# A minibinder along the sheet edge of TFIIH subunit 4

The starting design is a 63-residue minibinder that lays its first strand against an exposed strand of general transcription factor IIH subunit 4 from *Aphanomyces astaci*. All structures and binding effects described here are computed, not measured.

Target: MTMSQGLDHLHRPSKSPHLPPPTAADAHLLIVVETNFKVYAYTQSSLHIAMLSVFVDIVARLPNLAVGFLTRESIRSALSNGISAEQIYDFLMQHAHPKMLGNSPVIPENIADQLYLWQRERNRIKFDAGELVDGFVTTEDFDVVLKFAQDVGVMLWYDSIHLRLVVTKAGGERVRDFIKNH

Starting binder: HFKRIFAVIFRDEDDKIRLIVYPEKDKDGNIKYVVFLLDDDGVLVDEVEIDNLDDLIEFLEEQ

Computed backbone of the complex, before any changes:
Amino acid sequence: MTMSQGLDHLHRPSKSPHLPPPTAADAHLLIVVETNFKVYAYTQSSLHIAMLSVFVDIVARLPNLAVGFLTRESIRSALSNGISAEQIYDFLMQHAHPKMLGNSPVIPENIADQLYLWQRERNRIKFDAGELVDGFVTTEDFDVVLKFAQDVGVMLWYDSIHLRLVVTKAGGERVRDFIKNH
Amino acid sequence: HFKRIFAVIFRDEDDKIRLIVYPEKDKDGNIKYVVFLLDDDGVLVDEVEIDNLDDLIEFLEEQ
Repeated sequence: MTMSQGLDHLHRPSKSPHLPPPTAADAHLLIVVETNFKVYAYTQSSLHIAMLSVFVDIVARLPNLAVGFLTRESIRSALSNGISAEQIYDFLMQHAHPKMLGNSPVIPENIADQLYLWQRERNRIKFDAGELVDGFVTTEDFDVVLKFAQDVGVMLWYDSIHLRLVVTKAGGERVRDFIKNH
Repeated sequence: HFKRIFAVIFRDEDDKIRLIVYPEKDKDGNIKYVVFLLDDDGVLVDEVEIDNLDDLIEFLEEQ
């Protein structure tokens, strides 16, 4: 199930209660973020709406209110444009509507957690231990060891020009044993 | 006689190897870090030497 399917009947936007109205040409922006990933952005500025569109999937726009959602796809798009989960979090904090300032934390924990999880999902860098095997004197010796490493499934990378081979961690010991035993 | 050197292999989202990192000593005995940068086909496109661990960590975070 996607979060968007339960929200087909978007509620009528509510006016921001008890806040001073922004002055003409004021770039005032106040944001409410709900635990269901819905975002209410109180602003009259088309610039603010454009900025929000970078990481929010805007679904309704009124002169003084934009409504949208933080979604996997909208956050993935922001990350692709070089905007981090931390920058999004800081933006939400900077523009948090006063009604949210009484909460602890101000931005719901599940929202913050999800932003960072989506970033990790996108920018997941996997690393593994391995061994560089170097110092081969002849191409013939290199080719024999390379063939062995490929046959047993431990070869990760090779460079036939410089006679260098990278194997899995377990592969290093297997290569050593292979060479030792002829 | 061949050598075996501990290495760290970094993969992208598609499980392709992009970086291979291993330590080496310079002539003064200082530990440096060599980074192999690989293209989509696994071909070495650059070899970068990094002088210390802190700079290596910064380099890796930029990738």

Every residue cited with a number above 63 belongs to the target, and the rest to the binder. Lys3, Ile5, Ala7, Ile9 and Arg11 form backbone hydrogen bonds along the target from Asp134 to Lys126, while Ile20, Phe36 and Leu38 gather around Trp157. Each variant is compared with its parent, the best design so far.

## The first strand and the loop beyond it

The first variant combines Arg4Glu and Val8Ala. Arg4 pairs with Glu131 and hydrogen-bonds to the Gly172 backbone, but lies near the like-charged Arg176; Val8 rests against Phe127. Predicted affinity decreases. Glu4 pairs with Arg176 but now neighbors Glu131, apparently trading one repulsion for another, and Ala8 offers Phe127 less surface. Either swap could be responsible.

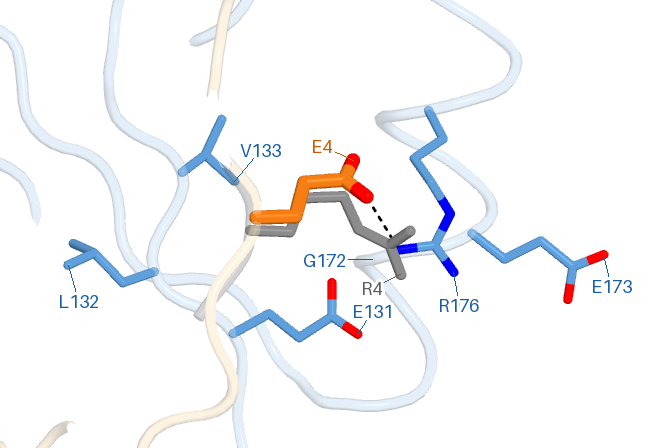
Arg4Glu near Glu131 and Arg176, with the old side chain gray, the new one orange and target residues blue. Only one of the repeated predictions is pictured each time, with dashes for its possible hydrogen bonds; only those that persist from model to model count as bonds in the text.

Glu13Ala trims a loop residue that only grazes Arg122 and Arg124. The variant ranks level with the parent. Ala13 contacts Arg122, and the acid seems dispensable.

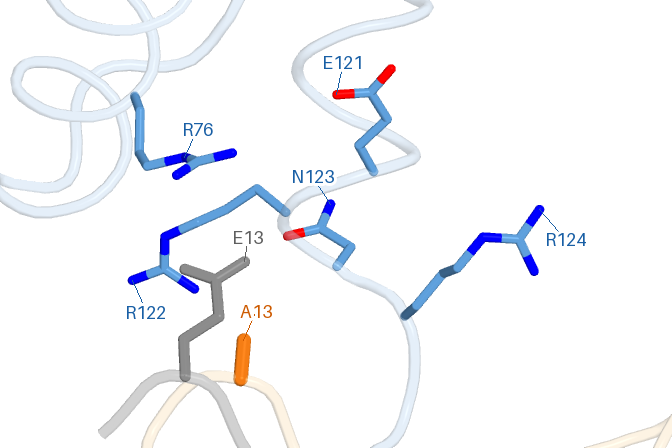
Glu13Ala near Arg122 and Arg124.

Glu13Arg reverses the charge beside the same arginines. Predicted affinity holds steady. Arg13 lies against Arg122, perhaps exposed enough for water to screen the repulsion.

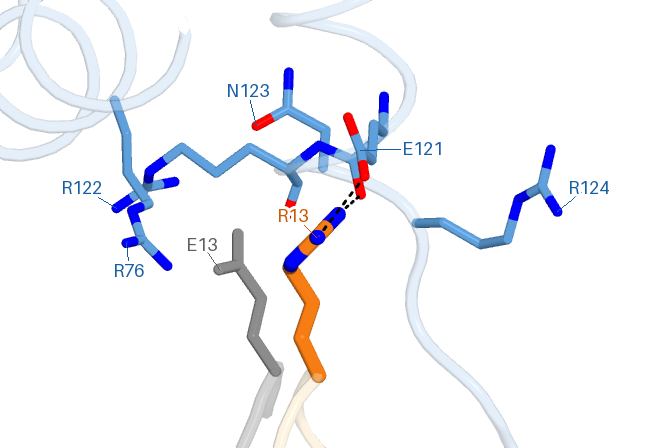
Glu13Arg beside Arg122 and Arg124.

Glu13Tyr puts a ring at this lightly touching position. The computed effect is neutral. Tyr13 also meets Arg122, suggesting a contact that cares little about side-chain chemistry.

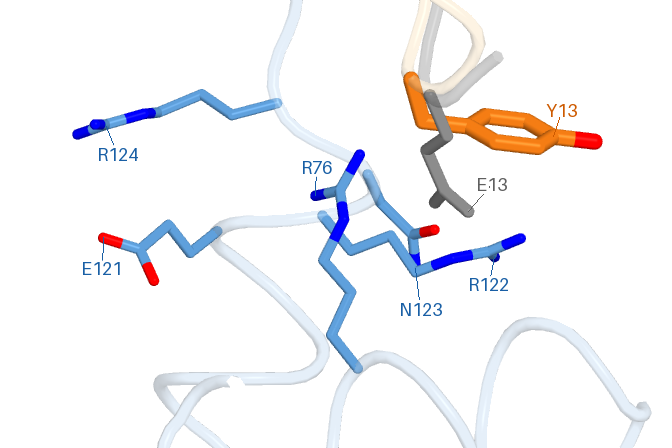
Glu13Tyr with Arg122 and Arg124.

Ala7Leu comes with Leu38Gln. Ala7 bonds to the Gly130 backbone and touches Glu131, while Leu38 leans on Trp157. The pair underperforms in silico. The binder shifts: Leu7 bonds to Asp128 instead, and the Lys3–Asp134 backbone link disappears. Gln38 leaves Trp157 for the Leu156 backbone. Leucine may be too bulky for the original strand pairing, though lost hydrophobic cover on Trp157 could matter too.

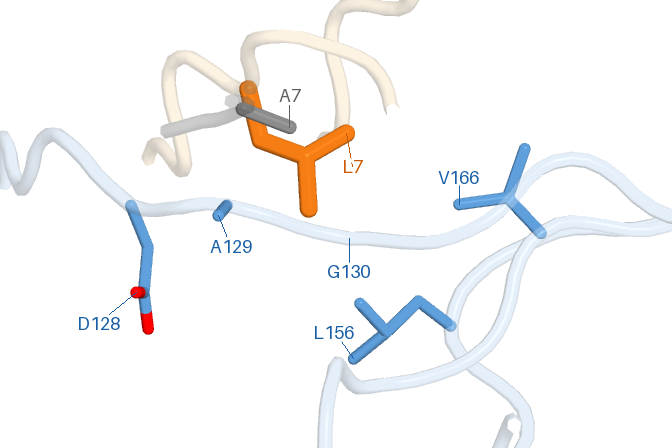
Ala7Leu near Asp128, Gly130 and Val166, with the old binder overlaid on the new pose.

Ala7Val and Glu13Ser revisit the Gly130 pairing and the loop near Arg122. The ranking is essentially unchanged. Val7 keeps its backbone bond and reaches Leu132, and Ser13 hydrogen-bonds to Arg122. Loss of the Arg11–Asp128 salt bridge may offset these gains.

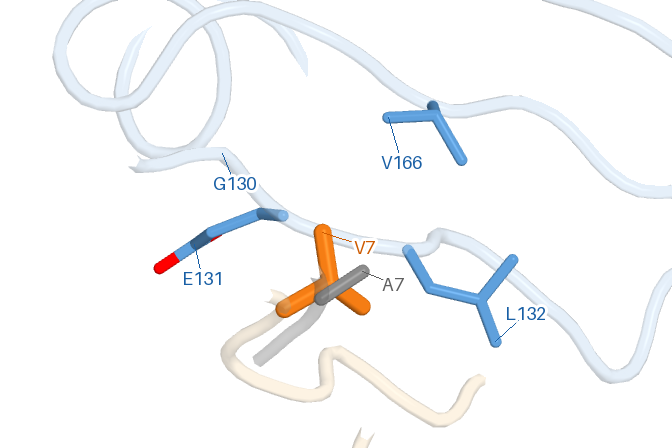
Ala7Val among Gly130, Glu131 and Leu132.

## The binder's amino terminus

Phe2Leu and Lys3Arg alter a ring that touches Val133 and Ile179 and a lysine that holds Asp134 only through the backbone. Predicted affinity increases, and this variant becomes the parent. Leu2 settles against Gly135, Phe136 and Ile179, while Arg3 adds a salt bridge to Asp134. Better nonpolar fit and charge pairing are both plausible contributors.

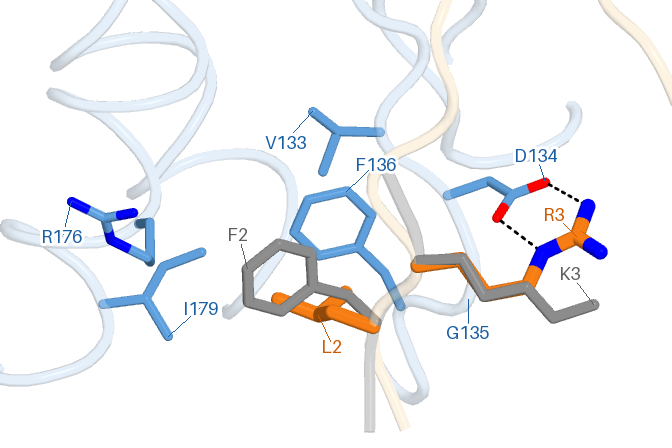
Phe2Leu and Lys3Arg near Asp134, Phe136 and Ile179.

## Around Trp157 and Phe127

Ile20 contacts Trp157 and Val166, and Leu44 skims Trp157, Asp159 and Arg164. With Ile20Thr and Leu44Phe, the design ranks far worse. Thr20 hydrogen-bonds to Trp157 but gives up Val166, Phe44 presses on Trp157 and Asp159, and Gly42 loses its backbone hydrogen bond to Trp157. A polar group in a hydrophobic cluster, crowding by the ring, or both may explain the drop.

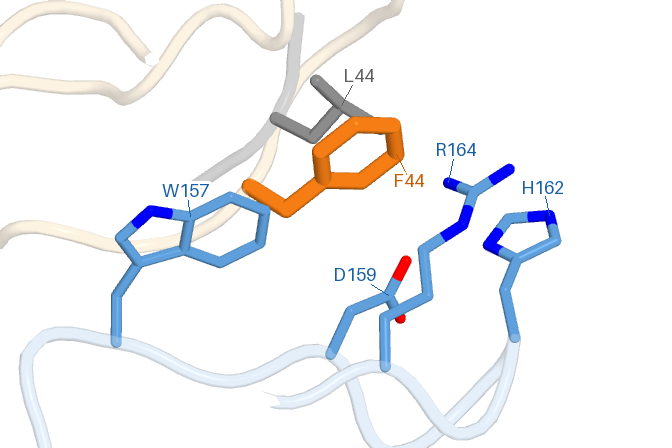
Leu44Phe beside Trp157, Asp159 and Arg164.

Val8Ile and Ile9Val move a methyl group between neighbors: Val8 faces Phe127, and Ile9 touches Gly130, Leu156 and Val166. The variant matches its parent in silico. Ile8 stays on Phe127, while Val9 keeps only its backbone bond to Asp128. The contacts do not explain why that loss costs so little.

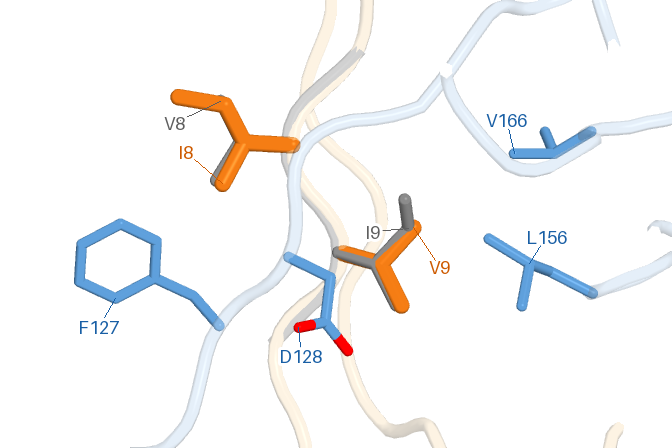
Val8Ile and Ile9Val near Phe127, Leu156 and Val166, with the old binder overlaid on the new pose.

Phe10Val shrinks a residue lying on Ile125 and Phe127, and Leu60Ile reshapes a helix residue that brushes Ile125. The combination is computed to be favorable and is carried forward. Val10 retains both partners, and Ile60 now meets Phe127. The smaller, strand-favoring valine may make room for the helix, although neither swap is tested alone.

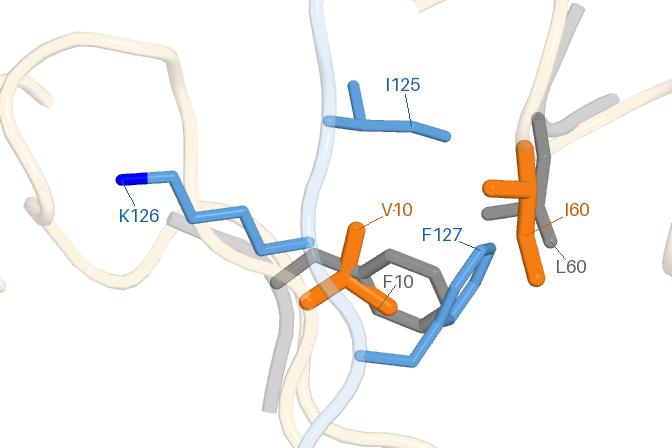
Phe10Val and Leu60Ile against Ile125 and Phe127.

## Beside the target helix at Arg176

Arg4Phe removes the parent's salt bridges to Glu131 and Glu173, its hydrogen bond to Gly172 and its positive charge near Arg176. This single swap outperforms in silico, giving a new parent. Phe4 nestles against Val133, Val175 and Arg176. Either charge has a like-charged neighbor here, whereas a neutral ring probably escapes that conflict while burying nonpolar surface.

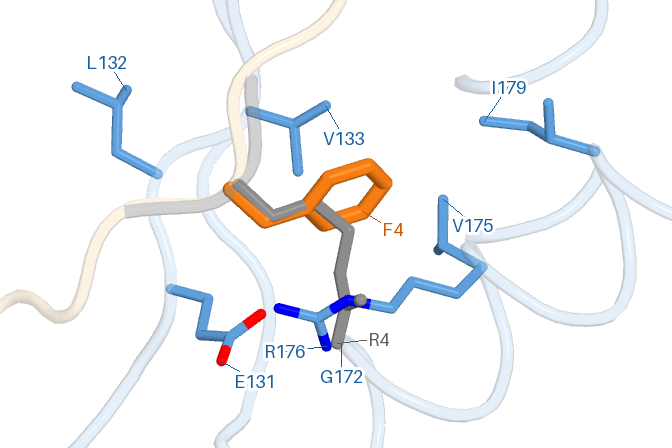
Arg4Phe among Val133, Val175 and Arg176.

## Across the face of the sheet

Leu38Phe and Leu44Tyr introduce rings where Leu38 touches Trp157 and Leu44 lies at its fringe. The result is computed to be unfavorable. Both rings reach Trp157, but Gly42 loses its hydrogen bond and Ile17 leaves Leu156. That bond also vanished with Phe44, hinting that an aromatic residue at 44 disturbs the loop.

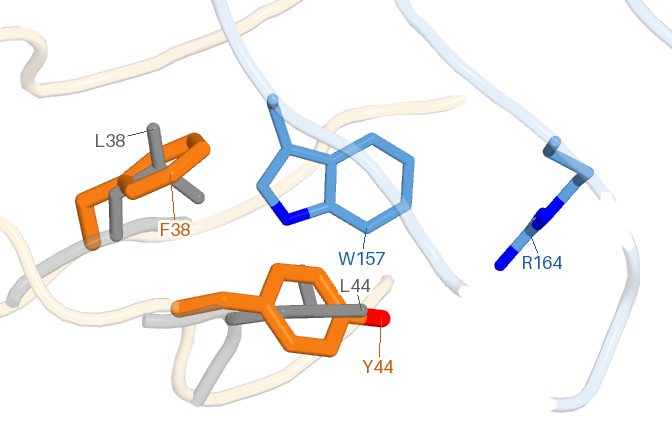
Leu38Phe and Leu44Tyr near Trp157 and Arg164, with the old binder overlaid on the new pose.

Ala7Val returns at the Gly130 pairing, now with Glu62Ala, a helix position without lasting target contact. Predicted affinity is about the same. Val7 again reaches Leu132, Ala62 stays clear of the target, and nearby contacts merely reshuffle. Valine seems tolerated without adding anything.

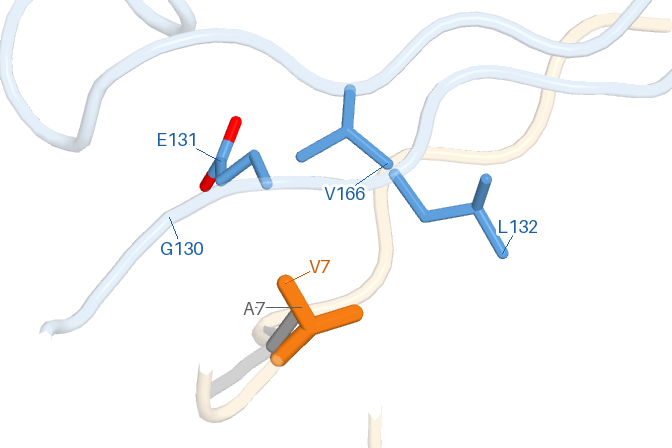
Ala7Val beside Gly130, Glu131 and Leu132.

Leu2Trp enlarges the residue against Gly135, Phe136 and Ile179, while Tyr22Lys replaces a ring on Leu132. The variant ranks worse. Trp2 extends to Asp141 and Val145, and Lys22 still touches Leu132. The wider reach may not repay putting a charge beside leucine, or tryptophan may itself fit poorly.

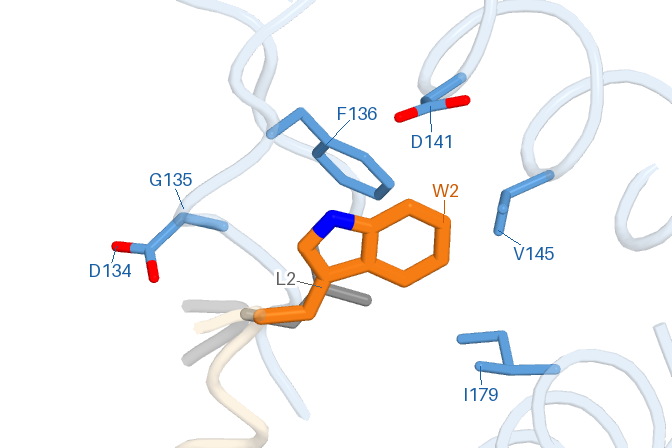
Leu2Trp near Phe136, Asp141, Val145 and Ile179.

Val10Ile lengthens the side chain on Ile125 and Phe127, and Phe36Pro replaces a strand residue touching Trp157 and Arg164. Predicted affinity falls. Ile10 keeps the same partners, but Pro36 hardly reaches Trp157 and loses Arg164. Proline, which also lacks the amide hydrogen used in strand pairing, is the likelier cause.

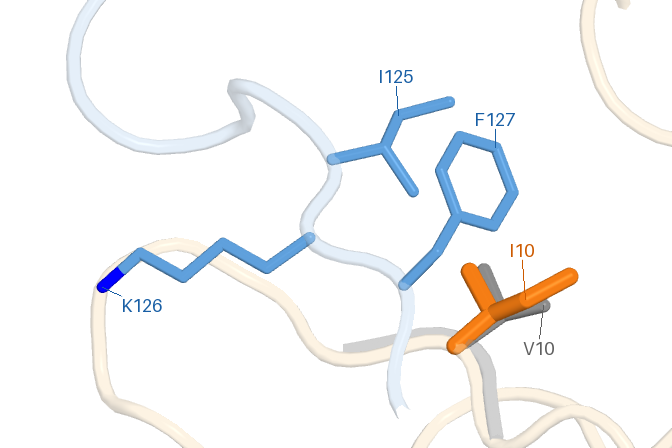
Val10Ile at Ile125 and Phe127, with the old binder overlaid on the new pose.

## What the target asks of a binder

The best design carries Phe2Leu, Lys3Arg, Arg4Phe, Phe10Val and Leu60Ile. It ranks far better than the start, with a confidently predicted interface.

Final binder: HLRFIFAVIVRDEDDKIRLIVYPEKDKDGNIKYVVFLLDDDGVLVDEVEIDNLDDLIEFIEEQ

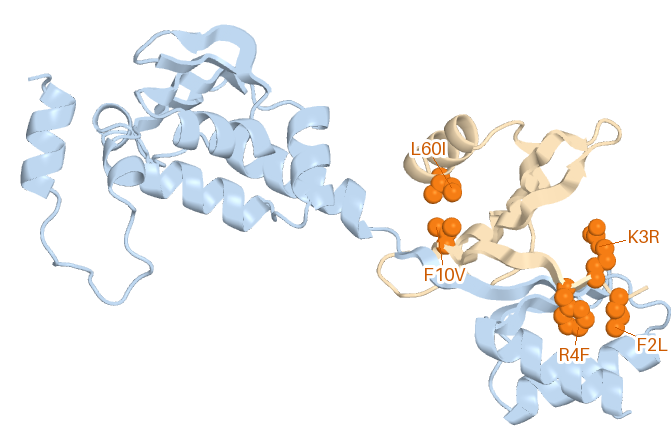
The final complex, with the target pale blue, the binder pale orange and side chains that differ from the start as orange spheres.

The predictions favor a strand paired with the target from Lys126 to Asp134, with alanine or valine at binder position 7 and arginines at 3 and 11 facing Asp134 and Asp128. Phenylalanine at 4, against Val133, Val175 and Arg176, is the one gain traced to a single swap. Aliphatic residues suit position 2 near Phe136 and Ile179, and positions 8, 10 and 60 around Phe127. Position 13 accepts varied chemistry.

The models also favor keeping Tyr22 on Leu132, and Ile20, Phe36, Leu38 and the Gly42 hydrogen bond around Trp157. Though drawn from paired swaps, the features to avoid are polar residues or proline in that cluster, rings at 44, and leucine at 7.